# Fitting a minibinder to the ribonuclease P protein

The target is the protein component of ribonuclease P, the enzyme that trims precursor tRNAs, from a Xanthomonadales bacterium. Its binding site spans a helix, several strands and nearby loops, with hydrophobic side chains bordered by arginines.

Target sequence: MKFPRKVRLTRQTQFRDVFAKASVSRDRCFRVLGRSNQLDHSRLGLAVSKRNCRLASDRNRIKRVIRESFRHHQAVLSEKGGLDVVVLPAAASATMCNRELAASLAAHWENLSAKSRHQPEHKSRKDR

Starting binder, 66 residues: QRELRREYRRLSRALERGPTEEVKRRFAAAYRRARREPASARLFIRFYVYLEEFIGPGDPAYNLND

In silico complex, binder last:
Amino acid sequence: MKFPRKVRLTRQTQFRDVFAKASVSRDRCFRVLGRSNQLDHSRLGLAVSKRNCRLASDRNRIKRVIRESFRHHQAVLSEKGGLDVVVLPAAASATMCNRELAASLAAHWENLSAKSRHQPEHKSRKDR
Amino acid sequence: QRELRREYRRLSRALERGPTEEVKRRFAAAYRRARREPASARLFIRFYVYLEEFIGPGDPAYNLND
């Protein structure tokens, strides 16, 4: 229920499509890739490396923080149509606390939403 | 499939020992094969993670947009 199958990337072709052409948002904790998916909801794929995060408990913690943040931001991510998103934690993520990780992710969701293929046209006409 | 998994193990170890330009090119080529051939999502992601960790978008060996 918390992370249903319909919001997960599970197939190679789904990851391939994101990796081939995505907007990228990066800081020292995460690299986050986003691509429009033509659905009414966003989907999340996780690419957590054992090399960047040696302890399984840290990997599980980071995955949980990412999934919780994604769930809370589904509306923002999907405002201009759904995004397929892949999150790649960097090595620094293993040493960050949950609050810092969540703050980084929130900024990434906003950045990807702003970069989606269609931004809201607030005013395209002008009376000048 | 199994051939790609064996190649992943060999080349990822080679990257860890020394990411020479030759090893980077071989790894990128194996990634492009994995991208073309439907393998498990897990193996494909493993290729991508190593590519991003050792090669990166600014590296000449990182020519993946074909």
């Amino acid at each position: 229920m918390k992370f249903p199958r319909k919001v997960r990337l599970t197939r190679q072709t789904q990851f391939r499509d994101v990796f081939a052409k995505a907007s990228v948002s990066r800081d020292r904790c995460f690299r986050v890739l986003g691509r429009s998916n033509q659905l009414d909801h966003s989907r999340l794929g996780l690419a957590v490396s054992k090399r960047n995060c040696r302890l399984a408990s840290d990997r599980n913690r980071i995955k949980r923080v990412i999934r919780e943040s994604f769930r809370h931001h589904q509306a923002v991510l999907s405002e201009k149509g759904g995004l397929d998103v892949v999150v790649l934690p960097a090595a620094a993520s293993a040493t960050m606390c949950n609050r810092e990780l969540a703050a980084s992710l929130a900024a990434h969701w906003e950045n990807l939403s702003a970069k989606s293929r269609h931004q809201p046209e607030h005013k395209s006409r002008k009376d000048r | 499939q199994r051939e790609l998994r064996r190649e992943y193990r060999r080349l990822s170890r080679a990257l860890e020992r020394g990411p020479t330009e030759e090893v980077k090119r071989r790894f990128a080529a194996a990634y492009r094969r994995a991208r073309r051939e439907p393998a498990s999502a897990r193996l494909f992601i493993r290729f991508y993670v190593y590519l991003e960790e050792f090669i990166g978008p600014g590296d000449p060996a990182y020519n993946l947009n074909d």

The binder's third helix lies across target Phe15, Phe19, Leu33 and Leu88, reaching from Gln12 and Arg16 at one end to Arg31 and Arg51 at the other. All structures and outcomes here are computed from models of the interface, and none is measured. Each mutant carries replacements in the binder and is compared with the parent, the best design up to that point.

## The face against the target helix

What happens on changing alanine 41 to aspartate, tyrosine 48 to histidine and tyrosine 50 to phenylalanine? In the third helix, Ala41 touches target Arg11, Gln12 and Phe15; Tyr48 covers target Phe19, Leu33 and Leu88; and Tyr50 meets target Arg51.

Prediction: The mutant ranks far lower and cannot be placed reliably. Added charge and polarity beside hydrophobic residues may be responsible.

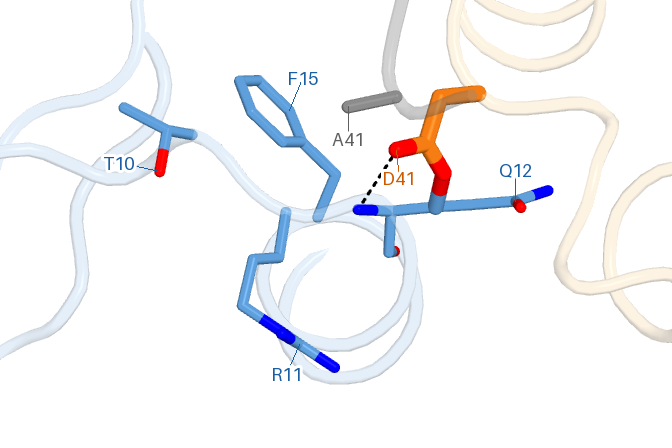
Alanine 41 to aspartate near target Arg11, Gln12 and Phe15, with the old side chain gray, the new one orange and target residues blue. Each close-up shows one of several predicted models, with close polar atoms joined by dashes; only those that persist from model to model count as bonds in the text.

How about tyrosine 31 to phenylalanine and arginine 35 to glutamate, in the second helix? Tyr31 grazes target Phe19, while Arg35 rests against target Arg16 and hydrogen-bonds to it through its own backbone.

Prediction: This pair scores far below the parent. Glutamate might seem a natural partner for arginine, but no dependable complex emerges to explain the loss.

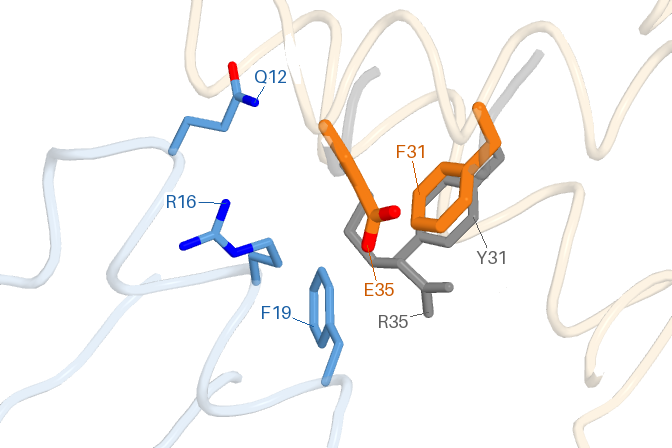
Arginine 35 to glutamate and tyrosine 31 to phenylalanine, with target Gln12, Arg16 and Phe19.

What does phenylalanine 44 to leucine do? The ring projects from the third helix toward target Gln12, Phe15, Arg16 and Phe19.

Prediction: The mutant ranks higher and becomes the parent. Leu44 touches only target Arg16 and Phe19, and two hydrogen bonds to target Gln12 disappear, but binder Arg35 and Ile45 now reach that same Phe19. The smaller hydrophobic side chain may let its neighbors settle around the target's ring.

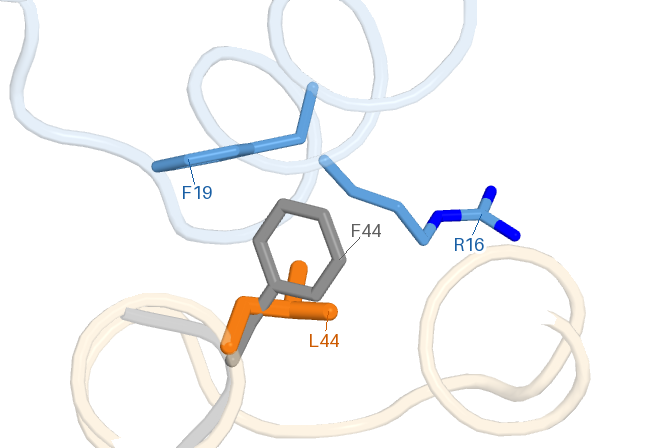
Phenylalanine 44 to leucine beside target Arg16 and Phe19, with the old binder overlaid on the new pose.

## Along the third helix and its flanks

What follows from alanine 41 to aspartate, valine 49 to isoleucine and glutamate 53 to asparagine? Ala41 now touches target Gln12 and Phe15. Val49 leans on target Arg51, with which binder Glu53 forms a salt bridge.

Prediction: By the model, binding is far less likely, and the placement is uncertain. Losing a charge pair could contribute, as could putting aspartate beside an aromatic ring.

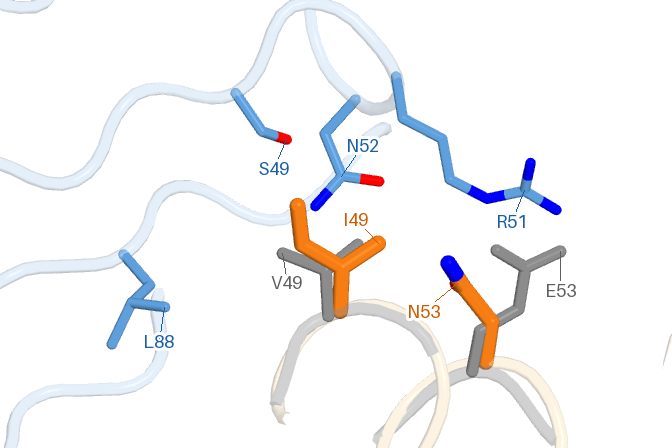
Valine 49 to isoleucine and glutamate 53 to asparagine, overlaid on the parent's pose near target Ser49, Arg51 and Asn52.

How does alanine 41 to glycine fare with tyrosine 50 to arginine? Ala41 sits against target Gln12 and Phe15, and Tyr50 both touches and hydrogen-bonds to target Arg51.

Prediction: It is a much poorer predicted binder, with no trustworthy arrangement. Repulsion between binder Arg50 and target Arg51 is one plausible cause.

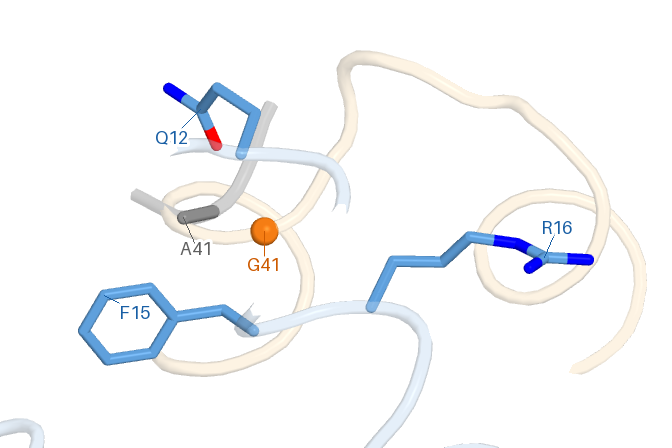
Alanine 41 to glycine, with target Gln12, Phe15 and Arg16.

What about alanine 41 to arginine, leucine 44 to isoleucine and proline 57 to isoleucine? Ala41 contacts target Gln12 and Phe15, Leu44 meets target Arg16 and Phe19, and Pro57, in a loop, rests on target Arg26.

Prediction: The combination is far inferior by the score. The model finds no convincing fit, so the effects of added charge, altered branching and a looser loop remain unclear.

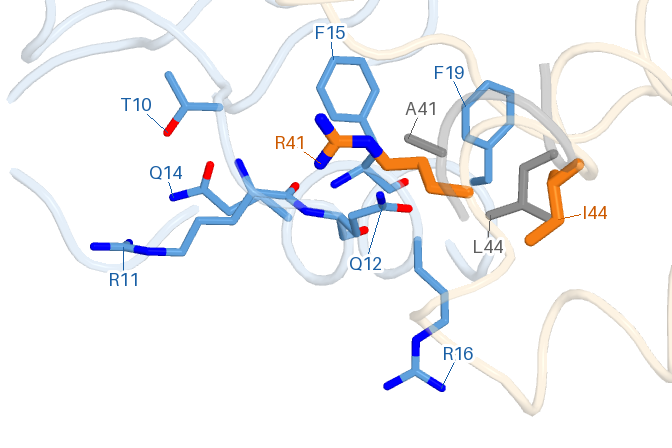
Alanine 41 to arginine and leucine 44 to isoleucine, overlaid on the parent's pose near target Gln12, Phe15, Arg16 and Phe19.

What comes of glutamate 37 to arginine, tyrosine 48 to asparagine and glutamate 52 to arginine? Glu37 skims target Arg16, Tyr48 covers the hydrophobic patch, and Glu52 forms salt bridges with target Arg26 and Arg31.

Prediction: The mutant ranks far lower, its position unresolved. Two negative charges turn positive opposite an arginine-rich surface, which probably repels them.

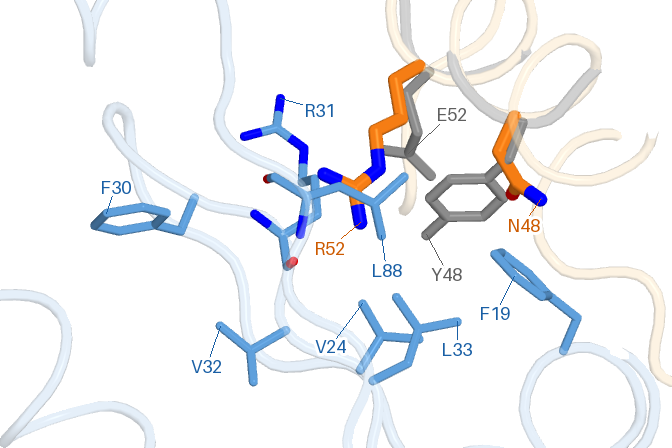
Glutamate 52 to arginine and tyrosine 48 to asparagine, overlaid on the parent's pose near target Phe19, Arg31 and Leu88.

How do alanine 41 to proline and tyrosine 48 to phenylalanine compare with the parent? Ala41 adjoins target Gln12 and Phe15, and Tyr48 lies on target Phe19, Leu33 and Leu88.

Prediction: The mutant scores about level, and the parent stays. Both new residues keep those contacts, and binder Arg35 gains a hydrogen bond to the backbone of target Ala20. The tyrosine hydroxyl seems dispensable here.

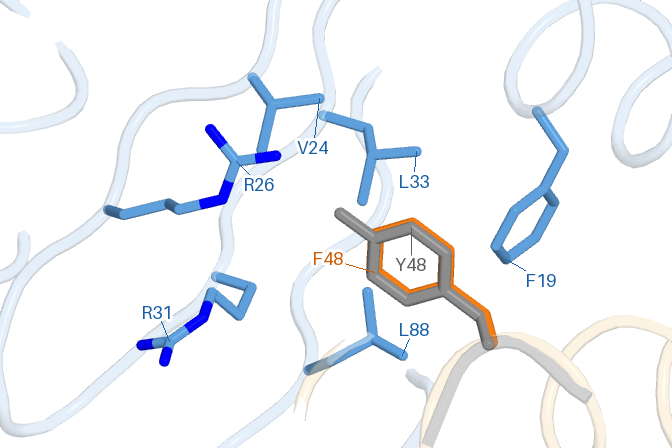
Tyrosine 48 to phenylalanine, with target Phe19, Leu33 and Leu88.

What results from arginine 35 to tryptophan, alanine 41 to tyrosine and leucine 44 to valine? Arg35 touches target Phe19 and Ala20, Ala41 meets target Gln12 and Phe15, and Leu44 contacts target Arg16 and Phe19.

Prediction: This mutant ranks lower. Trp35 spreads along the target helix and Tyr41 keeps alanine's partners, but Val44 makes no lasting contact, and binder Glu16 loses its salt bridge to target Arg51. Bulk at one end may loosen the other.

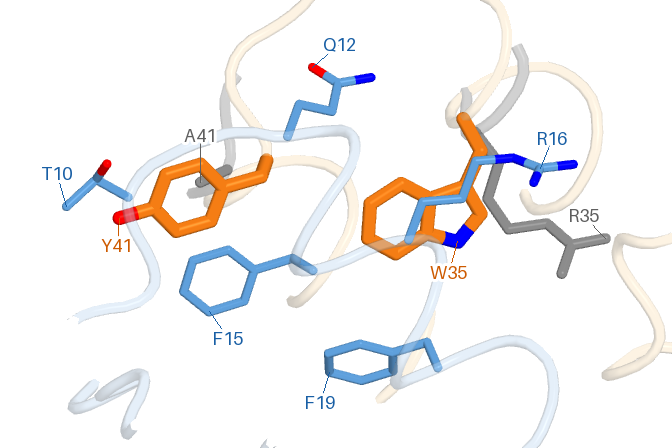
Arginine 35 to tryptophan and alanine 41 to tyrosine near target Gln12, Phe15 and Phe19, with the old binder overlaid on the new pose.

## Around the target's Arg51 loop

What happens with serine 40 to leucine and glutamate 53 to leucine? Ser40, in a loop, brushes target Gln12, while Glu53 pairs with target Arg51.

Prediction: The mutant scores far below the parent. It docks differently, with Leu40 making no stable contact and Leu53 only grazing target Arg31 and Leu88. The lost salt bridge may have helped orient the binder.

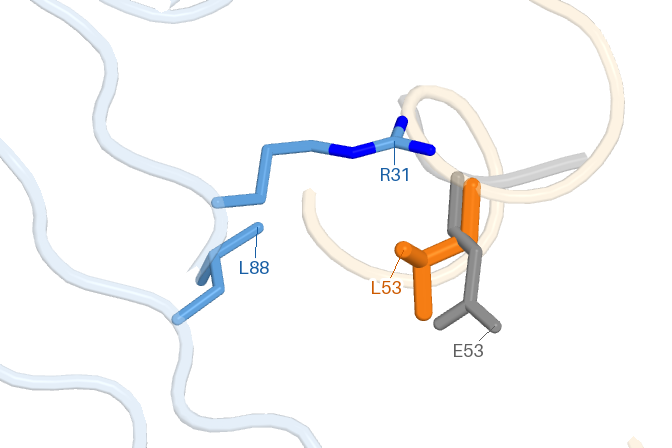
Glutamate 53 to leucine near target Arg31 and Leu88, with the old binder overlaid on the new pose.

What does tyrosine 50 to arginine do alone? The tyrosine lies against target Arg51 and hydrogen-bonds to it.

Prediction: The result is a much poorer predicted binder. Arg50 still touches target Arg51, bringing like charges together, and binder Glu53 loses its salt bridge there. Repulsion likely disturbs this cluster.

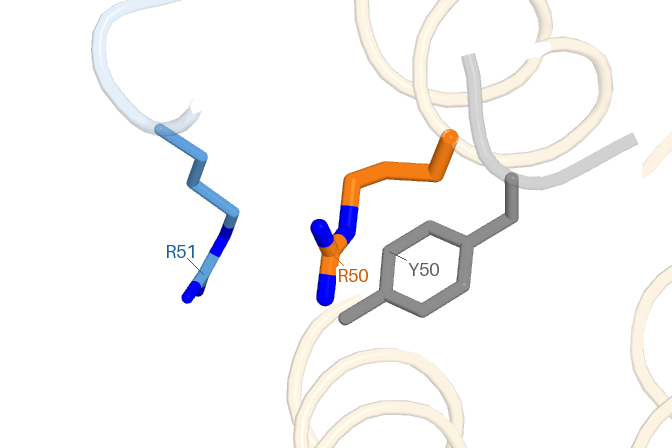
Tyrosine 50 to arginine beside target Arg51.

## The binder's loops and the central patch

How about alanine 41 to glycine with glycine 56 to proline? Ala41 touches target Gln12 and Phe15, whereas Gly56, in the loop after the third helix, has no consistent target partner.

Prediction: This pair scores above the parent, and both replacements carry forward. The backbones of binder Gly41 and Arg42 now hydrogen-bond to target Gln12, and binder Tyr48 bonds to target Arg26. Pro56 still lacks a steady partner. Glycine may allow a closer approach while proline stiffens the loop, but neither is tested alone.

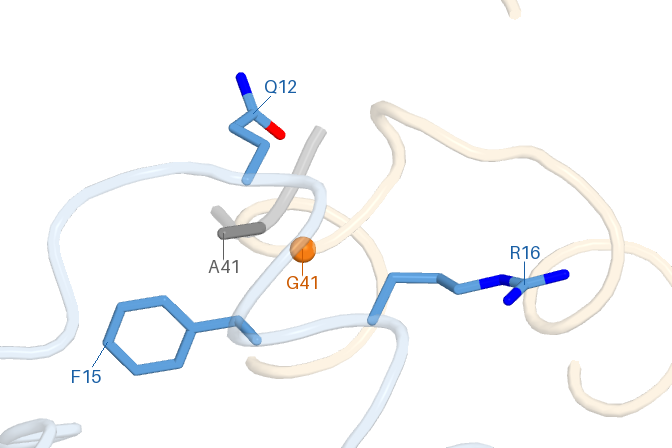
Alanine 41 to glycine near target Gln12, Phe15 and Arg16.

What follows from proline 38 to glutamate and proline 57 to isoleucine? Both sit in loops: Pro38 lightly touches target Gln12, Thr13 and Arg16, and Pro57 rests on target Arg26.

Prediction: The mutant ranks far lower, without a reliable placement. Removing two prolines may leave the loops too flexible.

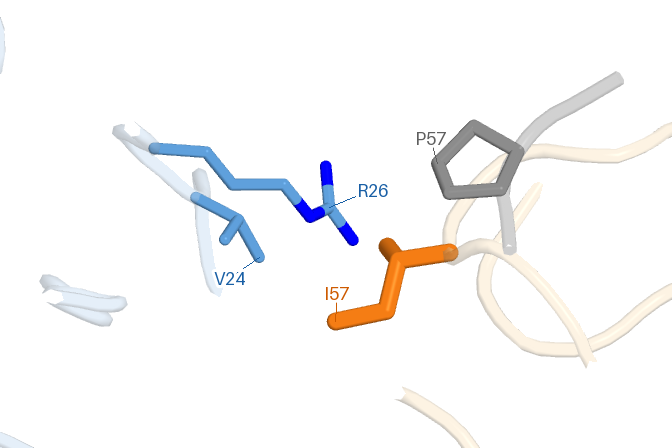
Proline 57 to isoleucine, overlaid on the parent's pose near target Val24 and Arg26.

What if leucine 51 to isoleucine joins proline 38 to glutamate and proline 57 to isoleucine? The prolines border the site, while Leu51, in the third helix, makes no sustained target contact.

Prediction: This set is also far inferior by the score. The complex stays uncertain, and the extra replacement offers no evident rescue.

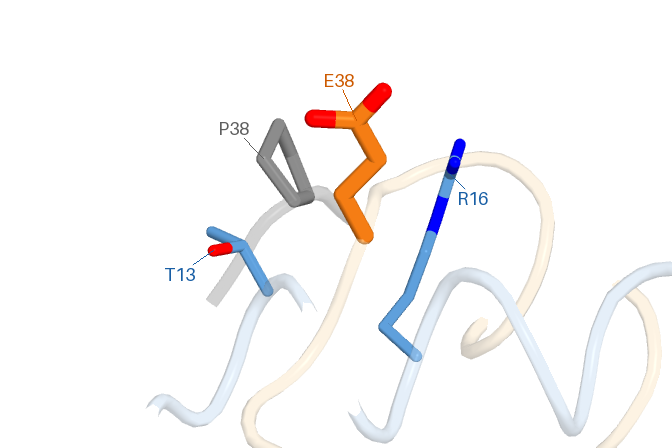
Proline 38 to glutamate in the triple mutant, overlaid on the parent's pose near target Thr13 and Arg16.

And proline 38 to glutamate by itself? The proline makes only glancing contact with the target helix.

Prediction: By the model, this mutant is far less likely to bind, and it finds no assured position. Such light contacts do not explain the drop, which suggests that the proline shapes the loop.

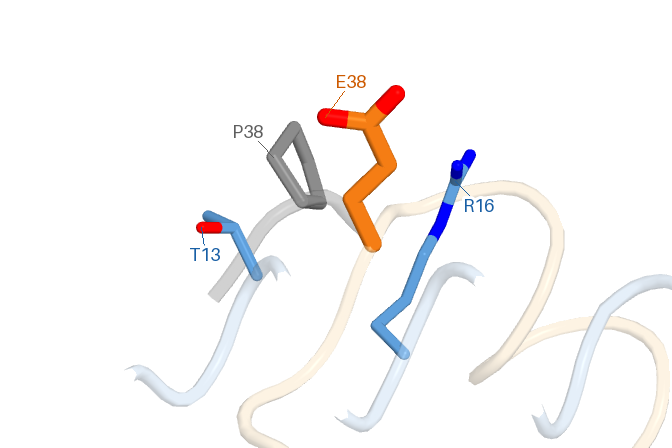
Proline 38 to glutamate alone, overlaid on the parent's pose near target Thr13 and Arg16.

What comes of combining proline 38 to glutamate, tyrosine 48 to alanine and tyrosine 50 to arginine? Pro38 skims the target helix. Tyr48 touches target Phe19, Arg31, Leu33 and Leu88 and bonds to target Arg26, while Tyr50 bonds to target Arg51.

Prediction: The mutant ranks higher and becomes the parent, although two of its replacements score far lower alone. The binder shifts. Glu38 forms a salt bridge with target Arg16 and touches target Ala20, Ala48 keeps contact with target Phe19 and Leu88, and binder Tyr31 and Arg35 close in on that Phe19. Removing the ring at 48 may permit this new seating, though that replacement is never isolated. The gain comes despite like charges meeting: Glu38 is near target Asp17, and Arg50 near target Arg51.

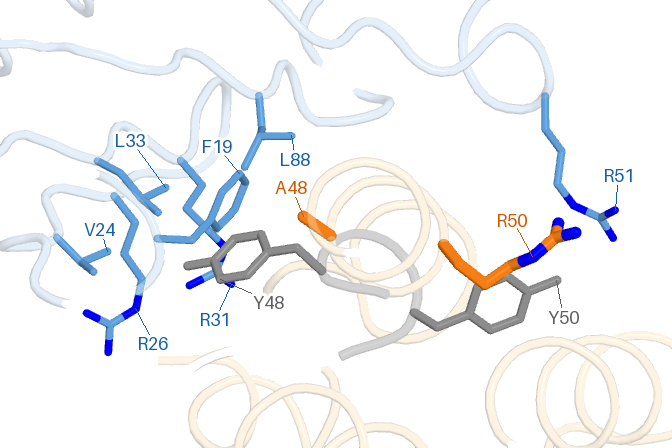
Tyrosine 48 to alanine and tyrosine 50 to arginine, with target Phe19, Arg51 and Leu88.

What does alanine 48 to isoleucine do? The alanine sits against target Phe19 and Leu88.

Prediction: It scores far below the parent and yields no credible complex. Aromatic rings fit here in the earlier arrangement, but the shifted binder may leave too little room for a branched side chain.

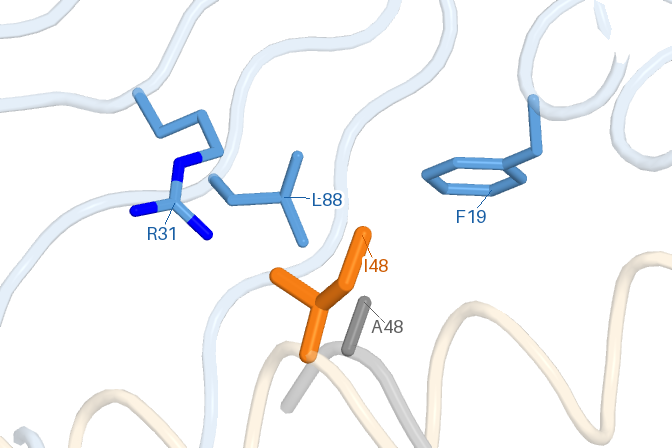
Alanine 48 to isoleucine, with target Phe19, Arg31 and Leu88.

## The whole interface

The best design ranks far above the start, and its interface is predicted with confidence. It carries proline 38 to glutamate, alanine 41 to glycine, phenylalanine 44 to leucine, tyrosine 48 to alanine, tyrosine 50 to arginine and glycine 56 to proline.

Final sequence: QRELRREYRRLSRALERGPTEEVKRRFAAAYRRARREEASGRLLIRFAVRLEEFIPPGDPAYNLND

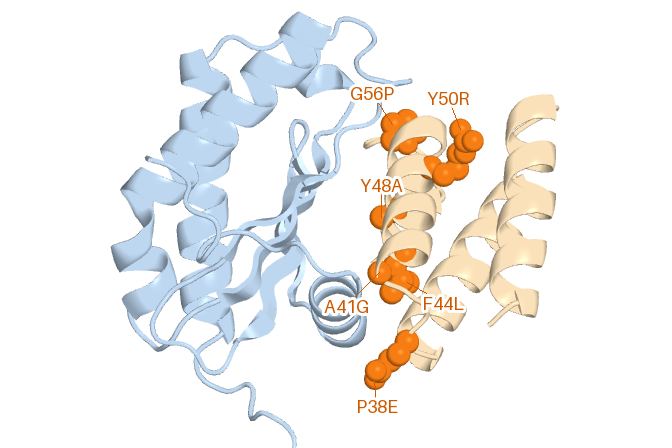
The final complex, with the target pale blue, the binder pale orange and side chains that differ from the start as orange spheres.

The predictions favor a compact hydrophobic face around target Phe19, built from binder Leu44, Ile45 and Ala48 and flanked by Tyr31 and Arg35. Leucine at 44 is the one gain shown in isolation. Glycine at 41 is favored together with Pro56, and alanine at 48 together with Glu38 and Arg50.

Around that center, the models favor acidic side chains facing the target's arginines: binder Glu16 with target Arg51, Glu38 with target Arg16, Glu52 with target Arg31, and Asp66 with target Arg26 and Arg31. Binder Glu53 and Pro57 look worth keeping, and charged or bulky residues at 41 worth avoiding, though that evidence comes from combined replacements. Single replacements argue against isoleucine at 48 in the final arrangement, and against introducing Glu38 or Arg50 without their companions.